# Reading an antibody interface with a DUF3892 protein

The starting design is an antibody Fv whose heavy chain (HC) and light chain (LC) sit side by side on a DUF3892 domain-containing protein from a Betaproteobacteria bacterium. Every structure and binding outcome here comes from computation, not from measurement.

Target: MSARRIKAVRTRRLKGNEEVTHLGEGPGSGYRWLSVREVIRAIEAGERFYIEAGSESLLLSVQKASDGRKSLAVGFEPSAELLLTLPRDPG

Starting design: VH: EVQLVESGGGLVQPGGSLRLSCAASGFTKGVSFFHWVRQSPGKGLEWVARILLLTGSTRYADSVKGRFTISADTSKNTAYLQMNSLRAEDTAIYYCSRVDLSFLYIRGYWGQGTLVTVSS VL: DIQMTQSPILLSASVGDRVTITCRASQDIIIFLAWYQQRTNGSPRLLIYSASTLYSGVPSRFSGSRSGTDFTLTISSLQPEDEADYYCQQRNSYPLTFGAGTKVEIK

Predicted structure:
Amino acid sequence: MSARRIKAVRTRRLKGNEEVTHLGEGPGSGYRWLSVREVIRAIEAGERFYIEAGSESLLLSVQKASDGRKSLAVGFEPSAELLLTLPRDPG
Amino acid sequence: EVQLVESGGGLVQPGGSLRLSCAASGFTKGVSFFHWVRQSPGKGLEWVARILLLTGSTRYADSVKGRFTISADTSKNTAYLQMNSLRAEDTAIYYCSRVDLSFLYIRGYWGQGTLVTVSS
Amino acid sequence: DIQMTQSPILLSASVGDRVTITCRASQDIIIFLAWYQQRTNGSPRLLIYSASTLYSGVPSRFSGSRSGTDFTLTISSLQPEDEADYYCQQRNSYPLTFGAGTKVEIK
């Protein structure tokens, strides 16, 4: 199966916490950057995304709360912490 | 196939210190979390602390912040819990638990536990 | 902190019975709920993660389900070796809180 590797993230600071806003296949403007919402929609449309962390490829998935709110999960972990192991877009 | 063995428990007076170890045997790979969880008759199971091996990032329960420190030595495949300023309410069996992430699933492991008794 | 309200505290049943244990989360935890078994003098053992995913090596008579913030562990046909304490744990946000436990006894 083909899957798209996410290699970098863009973040913002919210209430003292770093939050992922965009996922990119590489740093800089030469790569496609997708918002979290766009990645969620792409996964729901059948595309697969993963990151590399340590010695593992970890699949991204969409989780839905009981109120309908959607978020990304990585490797069965609900937090964005593992996405934060990726390089930041230097800008 | 990972086995976890805790050690370092014992009897200690209030205000004392202990250092617990959790040695993992077998081959371990990937993205791993070590957790300490304690169990007492009055409080049941209580999550205590966690370290993400990849980054060294730690989290603690409020009841132990400032007194306990979780750490790991990846070369020895071992996690530690340094417990200072111990109180009677810290009396419990302390379990080490490890979660390893994989592409399609997780692996979860628990040790046998080590007893910590804090008593005058 | 997210409170996990587990019921019943004690459940007495016969071999072959269908057994249901519930946990309610005080806040939305999505699917990040684990179930553990602990036999007398034993360590906890993972049964179910992500609310309904059966852990490798766990018998298929165990299953988990979710309805909103209510989570259910079901043993479809109780066996003698299932006599144990059962705990839920939310893994959505720190601290990773447990339910108070359910003791399952064989009549």

Numbering runs sequentially along each chain, and residues without an HC or LC label belong to the target.

The HC covers strand residues A53 and S57 to L59, reaches F76 and E77 in a loop, and meets a helix where HC R50 forms a salt bridge with E81. The LC lies along Q63 to S66 and also touches F76 and P78. Each candidate below is made from the working design, the best so far, and compared with it.

## Around the F76 to P78 loop

What happens with R to L at position 91, in LC CDR3?

Result: Predicted binding is stronger, and this becomes the working design. Both side chains only graze P78, so direct contacts do not explain the gain. Elsewhere, HC R50 adds a salt bridge to E77, and LC D28 moves away from the like-charged D67 toward K64.

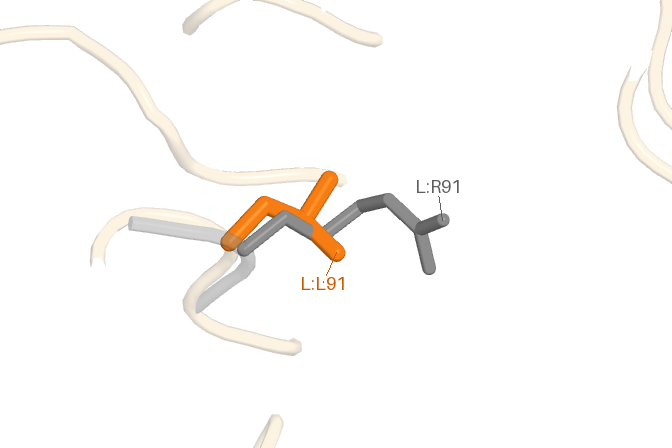
LC R to L at position 91, with the old binder laid onto the new pose and no target residue near enough to draw; close-ups show old side chains gray, new ones orange and target residues blue. These views use one predicted model apiece and draw its polar contacts as dashes; a bond that most other predictions lack is treated as absent in the text.

How does F to Y at position 33, in HC CDR1, fare?

Result: It ranks about level and is not kept. Either ring rests against E77. HC H35 gains a hydrogen bond to E77, while LC Y94 loses contact with P78.

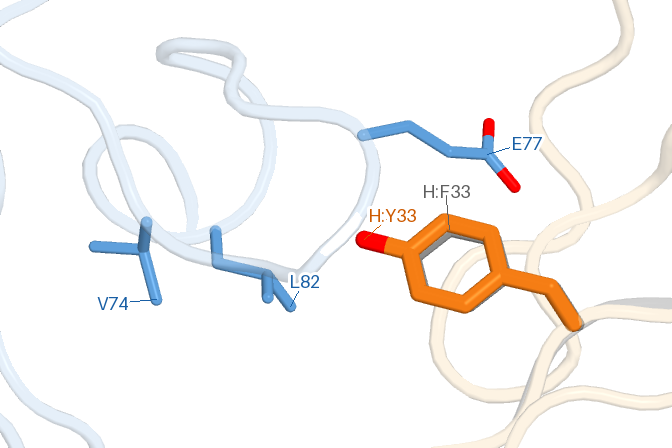
HC F to Y at position 33, with target V74, E77 and L82.

What follows from HC F to I at position 103, LC Y to P at position 49 and LC S to P at position 93?

Result: The modelled interface deteriorates sharply, and the candidate is dropped. HC I103 keeps S57 and L59 but loses M1, Y50 and the backbone hydrogen bond to S57. The framework ring of LC Y49 no longer covers F76, and neither proline holds a steady contact. Proline may also distort the backbone, though no single change can be blamed.

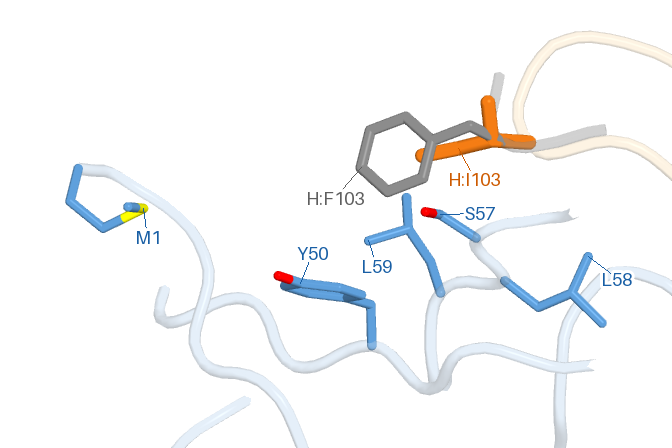
HC F to I at position 103, with target M1, Y50, S57, L58 and L59.

What about HC R to K at position 59, with LC F to I at position 32 and Y to D at position 94?

Result: This set scores below the working design and is discarded. LC I32 still meets Q63, but HC K59 loses arginine's salt bridge to E81. LC D94 gives up tyrosine's hydrogen bond to E77 and its packing against E77 and P78. An acid plausibly suits this already acidic patch poorly.

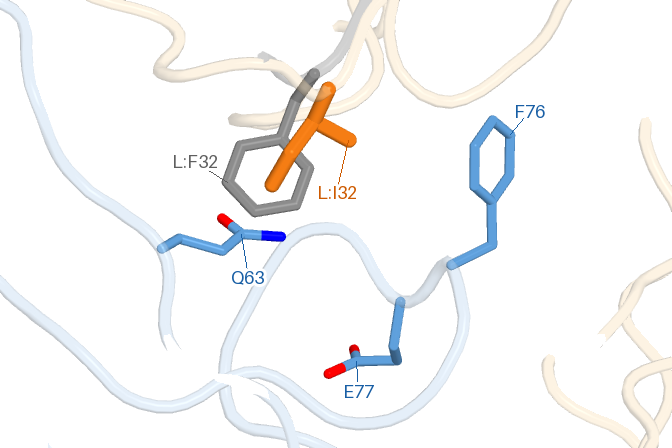
LC F to I at position 32, with the old binder laid onto the new pose, beside target Q63, F76 and E77.

## Along the strands and the helix

How much does F to G at position 103, in HC CDR3, matter?

Result: Predicted affinity is essentially unchanged, so the phenylalanine stays. The ring's contacts vanish, but the glycine backbone hydrogen-bonds to E56 and HC L104 settles against L59. The loop seems able to compensate, so losing the ring alone is unlikely to explain the earlier drop.

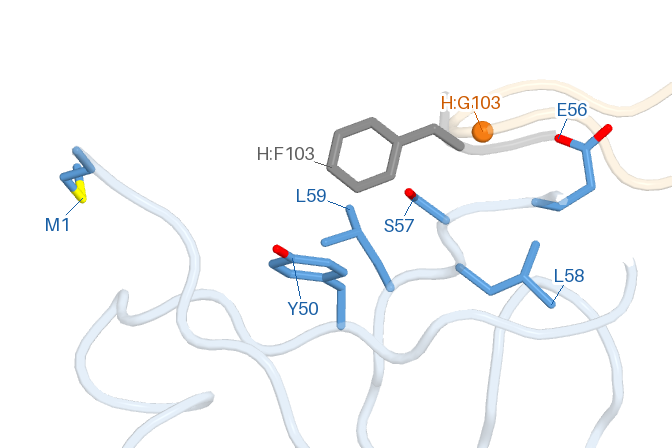
HC F to G at position 103, with target M1, Y50 and E56 to L59.

What does N to H at position 92, in LC CDR3, do?

Result: The ranking hardly moves, and the change is set aside. Asparagine's hydrogen bond to the K64 backbone gives way to faint contact with Q63, K64 and P78. That bond appears dispensable here.

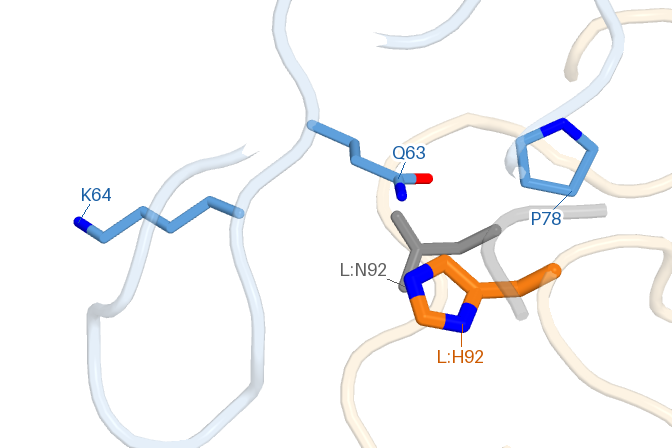
LC N to H at position 92, with target Q63, K64 and P78.

Where does L to M at position 54, in HC CDR2, rank?

Result: It scores about the same and is not adopted. Leucine brushes A53, G54, L82 and T85, whereas methionine leans on A53. Both are sizeable and hydrophobic, which may make them interchangeable here.

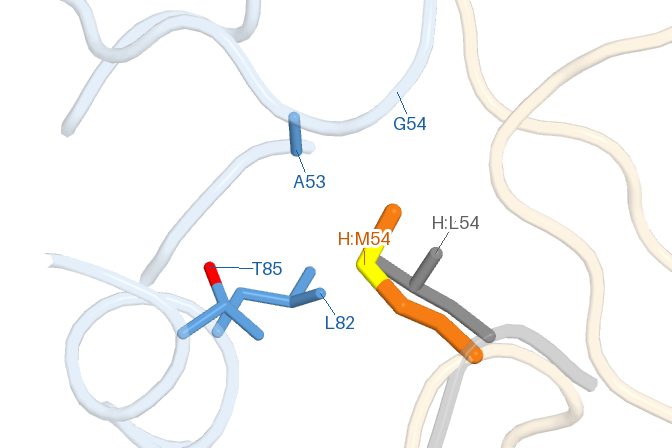
HC L to M at position 54, with target A53, G54, L82 and T85.

What comes of three HC changes, G to Q at position 30, R to L at position 50 and F to Y at position 103?

Result: Predicted binding is much weaker, and none is kept. HC Q30 gains a hydrogen bond to the S55 backbone, while HC Y103 retains S57 and L59 but loses the backbone bond. Uncharged HC L50 cannot replace arginine's salt bridges to E77 and E81. That loss is a likely cause, although it is not isolated.

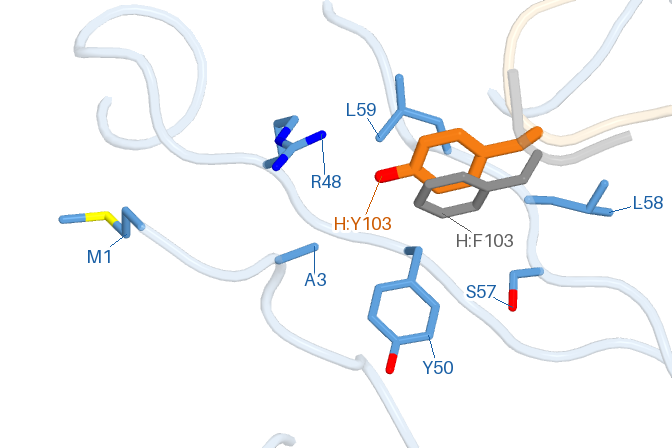
HC F to Y at position 103, with target M1, A3, R48, Y50 and S57 to L59.

How does the design respond to HC L to R at position 104, with LC D to S at position 28 and N to S at position 92?

Result: It ranks far lower, so the working design stands. The short serines lose the LC D28 salt bridge to K64 and the LC N92 bond to its backbone. HC R104 brings charge near hydrophobic F76, where leucine made only light contact. Either effect could contribute.

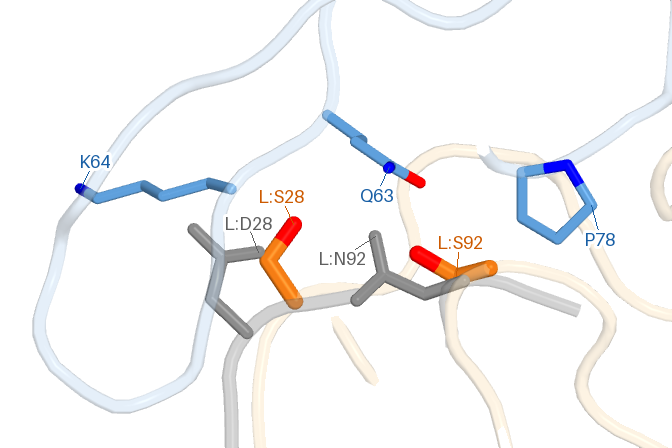
LC N to S at position 92 and D to S at position 28, with target Q63, K64 and P78.

## The centre and rim of the contact surface

What is the effect of L to Y at position 101, in HC CDR3?

Result: The candidate scores level and is left behind. Leucine lies against L58 and F76. Tyrosine packs with F76 and E77 and hydrogen-bonds to their backbone, perhaps trading hydrophobic contact for polar contact of similar worth.

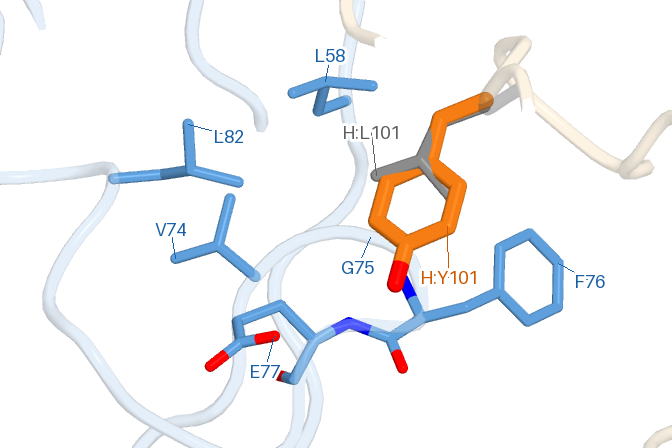
HC L to Y at position 101, with target L58, V74 to E77 and L82.

And LC L to G at position 91?

Result: Predicted affinity holds steady, and leucine remains. Glycine, like leucine, scarcely reaches P78. The earlier gain here therefore seems not to come from leucine's packing.

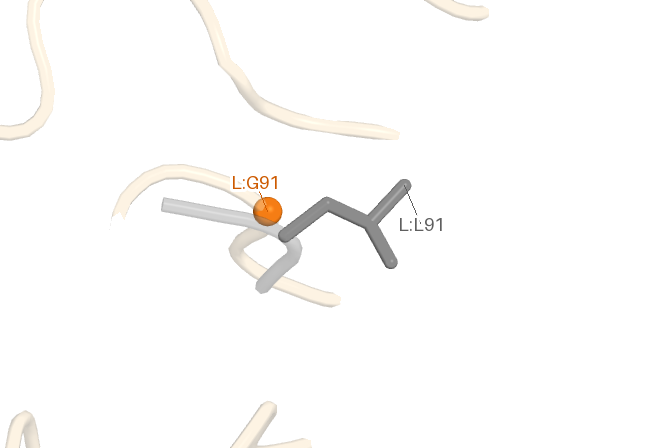
LC L to G at position 91, with no target residue near enough to draw.

What happens when the same change, L to G, is made at HC position 54?

Result: It scores far below the working design and is rejected. The model finds no reliable pose, so the new contacts cannot be read. Since methionine is tolerated, hydrophobic bulk near A53 and the helix may matter more than leucine's light contacts suggest. Glycine might also loosen the loop.

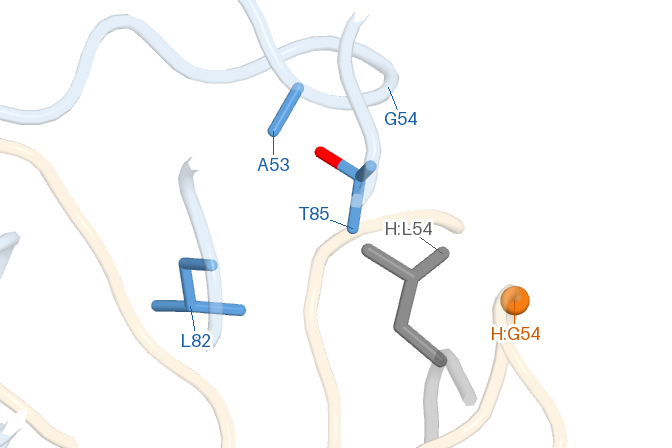
HC L to G at position 54, with target A53, G54, L82 and T85.

How does HC F to Y at position 33 fare alongside LC D to L at position 28 and S to Y at position 93?

Result: Predicted affinity is lower, and the set is dropped. HC Y33 stays against E77, and LC Y93 only skims A65. LC L28 touches S66 instead of forming a salt bridge with K64. Both candidates that remove this aspartate rank lower, hinting that its charge helps, though each carries other changes.

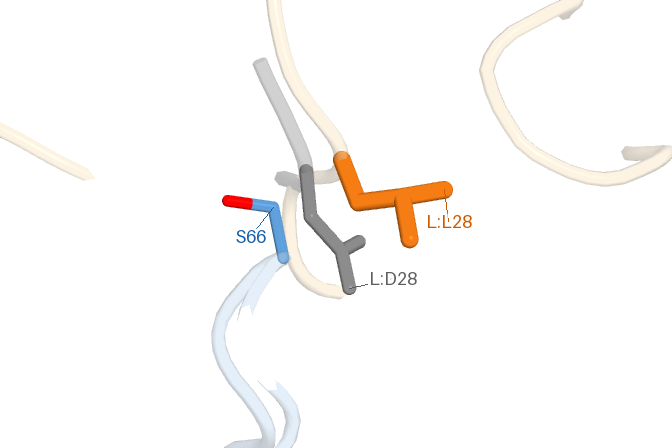
LC D to L at position 28, with the old binder laid onto the new pose, beside target S66.

What about HC F to Y at position 33 and I to M at position 106, with LC I to T at position 30?

Result: The modelled interface is comparable, and the working design stays. Each replacement keeps its predecessor's partner: E77, F76 and Q63, respectively. Similar packing is consistent with a similar outcome.

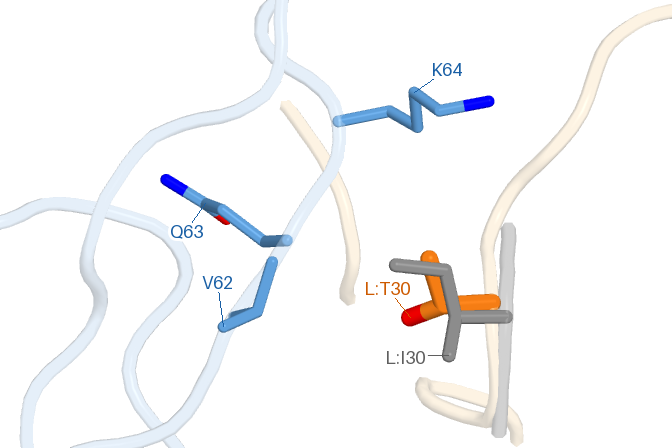
LC I to T at position 30, with target V62, Q63 and K64.

What does G to N at position 30, in HC CDR1, do?

Result: It ranks much the same and is not retained. Glycine sits loosely by G54 and E56, and asparagine just as loosely by G54 and S55, adding no firm interaction.

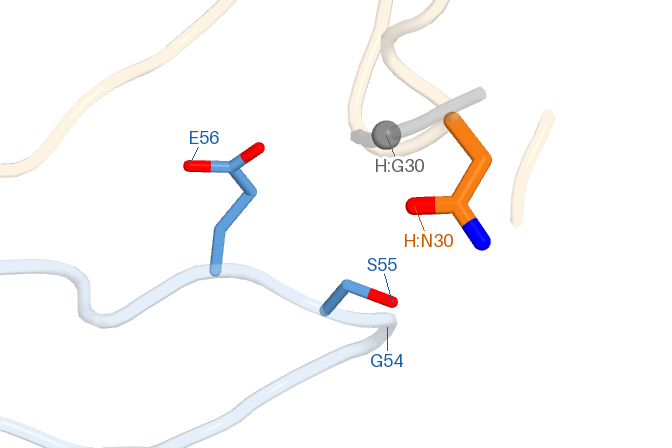
HC G to N at position 30, with target G54, S55 and E56.

## The LC loops and the S61 to K64 strand

What follows from HC F to Y at position 33, with LC F to R at position 32 and N to H at position 92?

Result: The modelled interface improves, and all three changes enter the working design. HC Y33 now hydrogen-bonds to E77. Where phenylalanine simply lay against Q63, LC R32 hydrogen-bonds to S61, Q63 and the F76 backbone and touches P78. LC H92 trades the K64 backbone bond for packing and a backbone bond with Q63.

The tyrosine and histidine are each neutral alone, which points toward arginine, whose long side chain can donate hydrogen bonds across this polar surface. It is never tested alone, however, and the changes may cooperate.

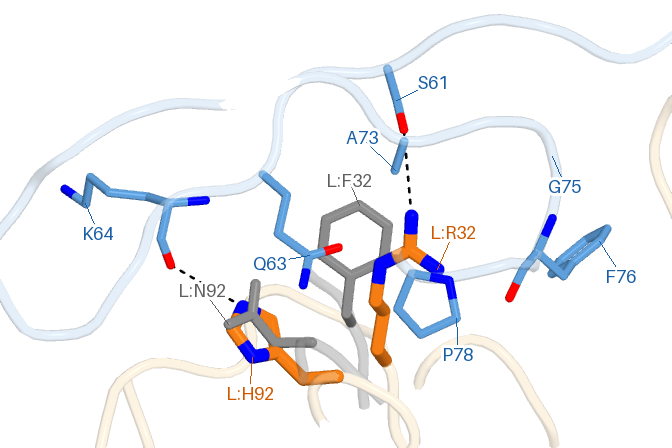
LC F to R at position 32 and N to H at position 92, with target S61, Q63, K64, A73, G75, F76 and P78.

How does I to Q at position 30, in LC CDR1, compare?

Result: It ranks higher and is carried forward. Isoleucine now makes only glancing contact with V62, whereas glutamine hydrogen-bonds to the V62 and K64 backbone and lies against Q63. Threonine's neutral showing, in an earlier combination, suggests that reach matters as well as polarity.

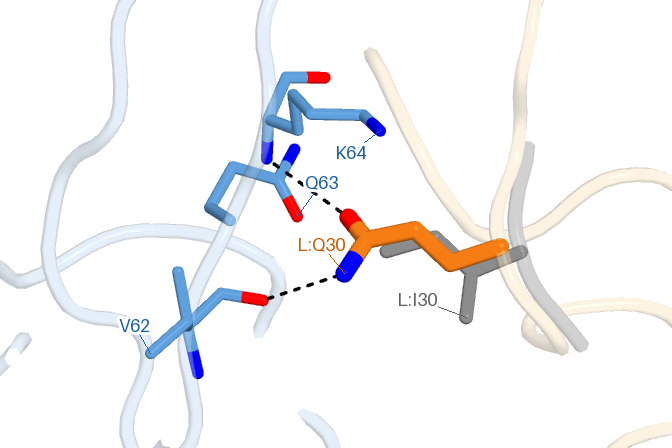
LC I to Q at position 30, with target V62, Q63 and K64.

What happens on restoring the original residue, with LC L to R at position 91?

Result: Predicted binding is about equal, and leucine is kept. Both residues again only graze P78. The earlier advantage apparently depends on the surrounding design, in a way these contacts do not explain.

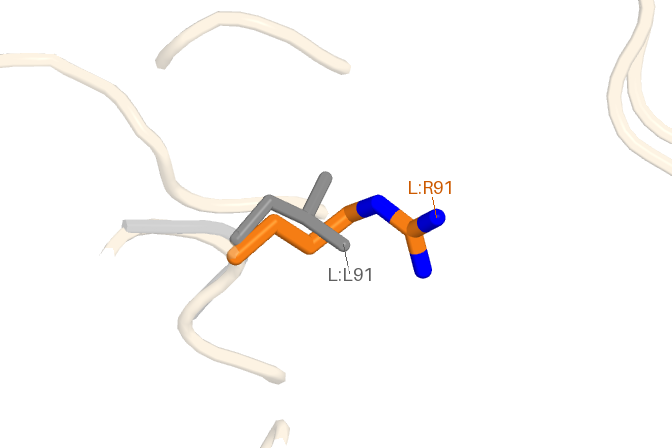
LC L to R at position 91, with no target residue near enough to draw.

## The whole interface

The best design overall ranks far above the start and has a confidently predicted interface. It carries HC Y33 and LC Q30, R32, L91 and H92.

Final design: VH: EVQLVESGGGLVQPGGSLRLSCAASGFTKGVSYFHWVRQSPGKGLEWVARILLLTGSTRYADSVKGRFTISADTSKNTAYLQMNSLRAEDTAIYYCSRVDLSFLYIRGYWGQGTLVTVSS VL: DIQMTQSPILLSASVGDRVTITCRASQDIQIRLAWYQQRTNGSPRLLIYSASTLYSGVPSRFSGSRSGTDFTLTISSLQPEDEADYYCQQLHSYPLTFGAGTKVEIK

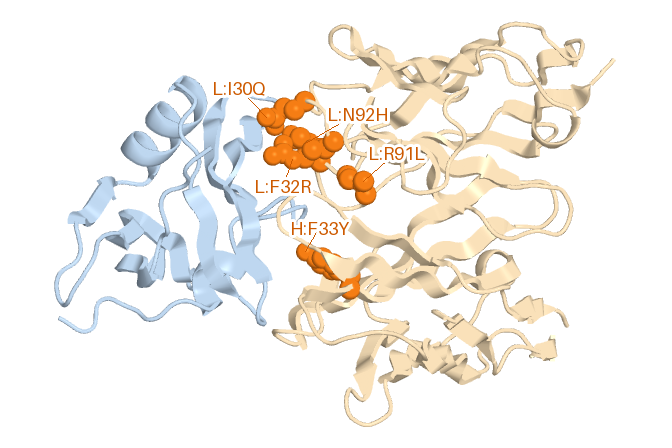
The final complex, with the target pale blue, the binder pale orange and side chains that differ from the start as orange spheres.

The predictions favor long hydrogen-bonding side chains along the target's S61 to K64 strand, as LC Q30 and R32 supply with LC H92 alongside, and an acid at LC position 28 facing K64. For the acidic E77 and E81, they favor arginines at HC positions 50 and 59 and tyrosines at HC position 33 and LC position 94. Much of this evidence comes from combined changes.

The modelled interface also keeps a sizeable hydrophobic residue at HC position 54, near A53, and covers F76 with HC L101, HC I106 and LC Y49. HC positions 101 and 103 and LC position 91 allow some variety.

The predictions disfavor glycine at HC position 54. Less certainly, they argue against removing the charged partners of E77, E81 and K64, adding an acid beside E77, or placing prolines at LC positions 49 and 93.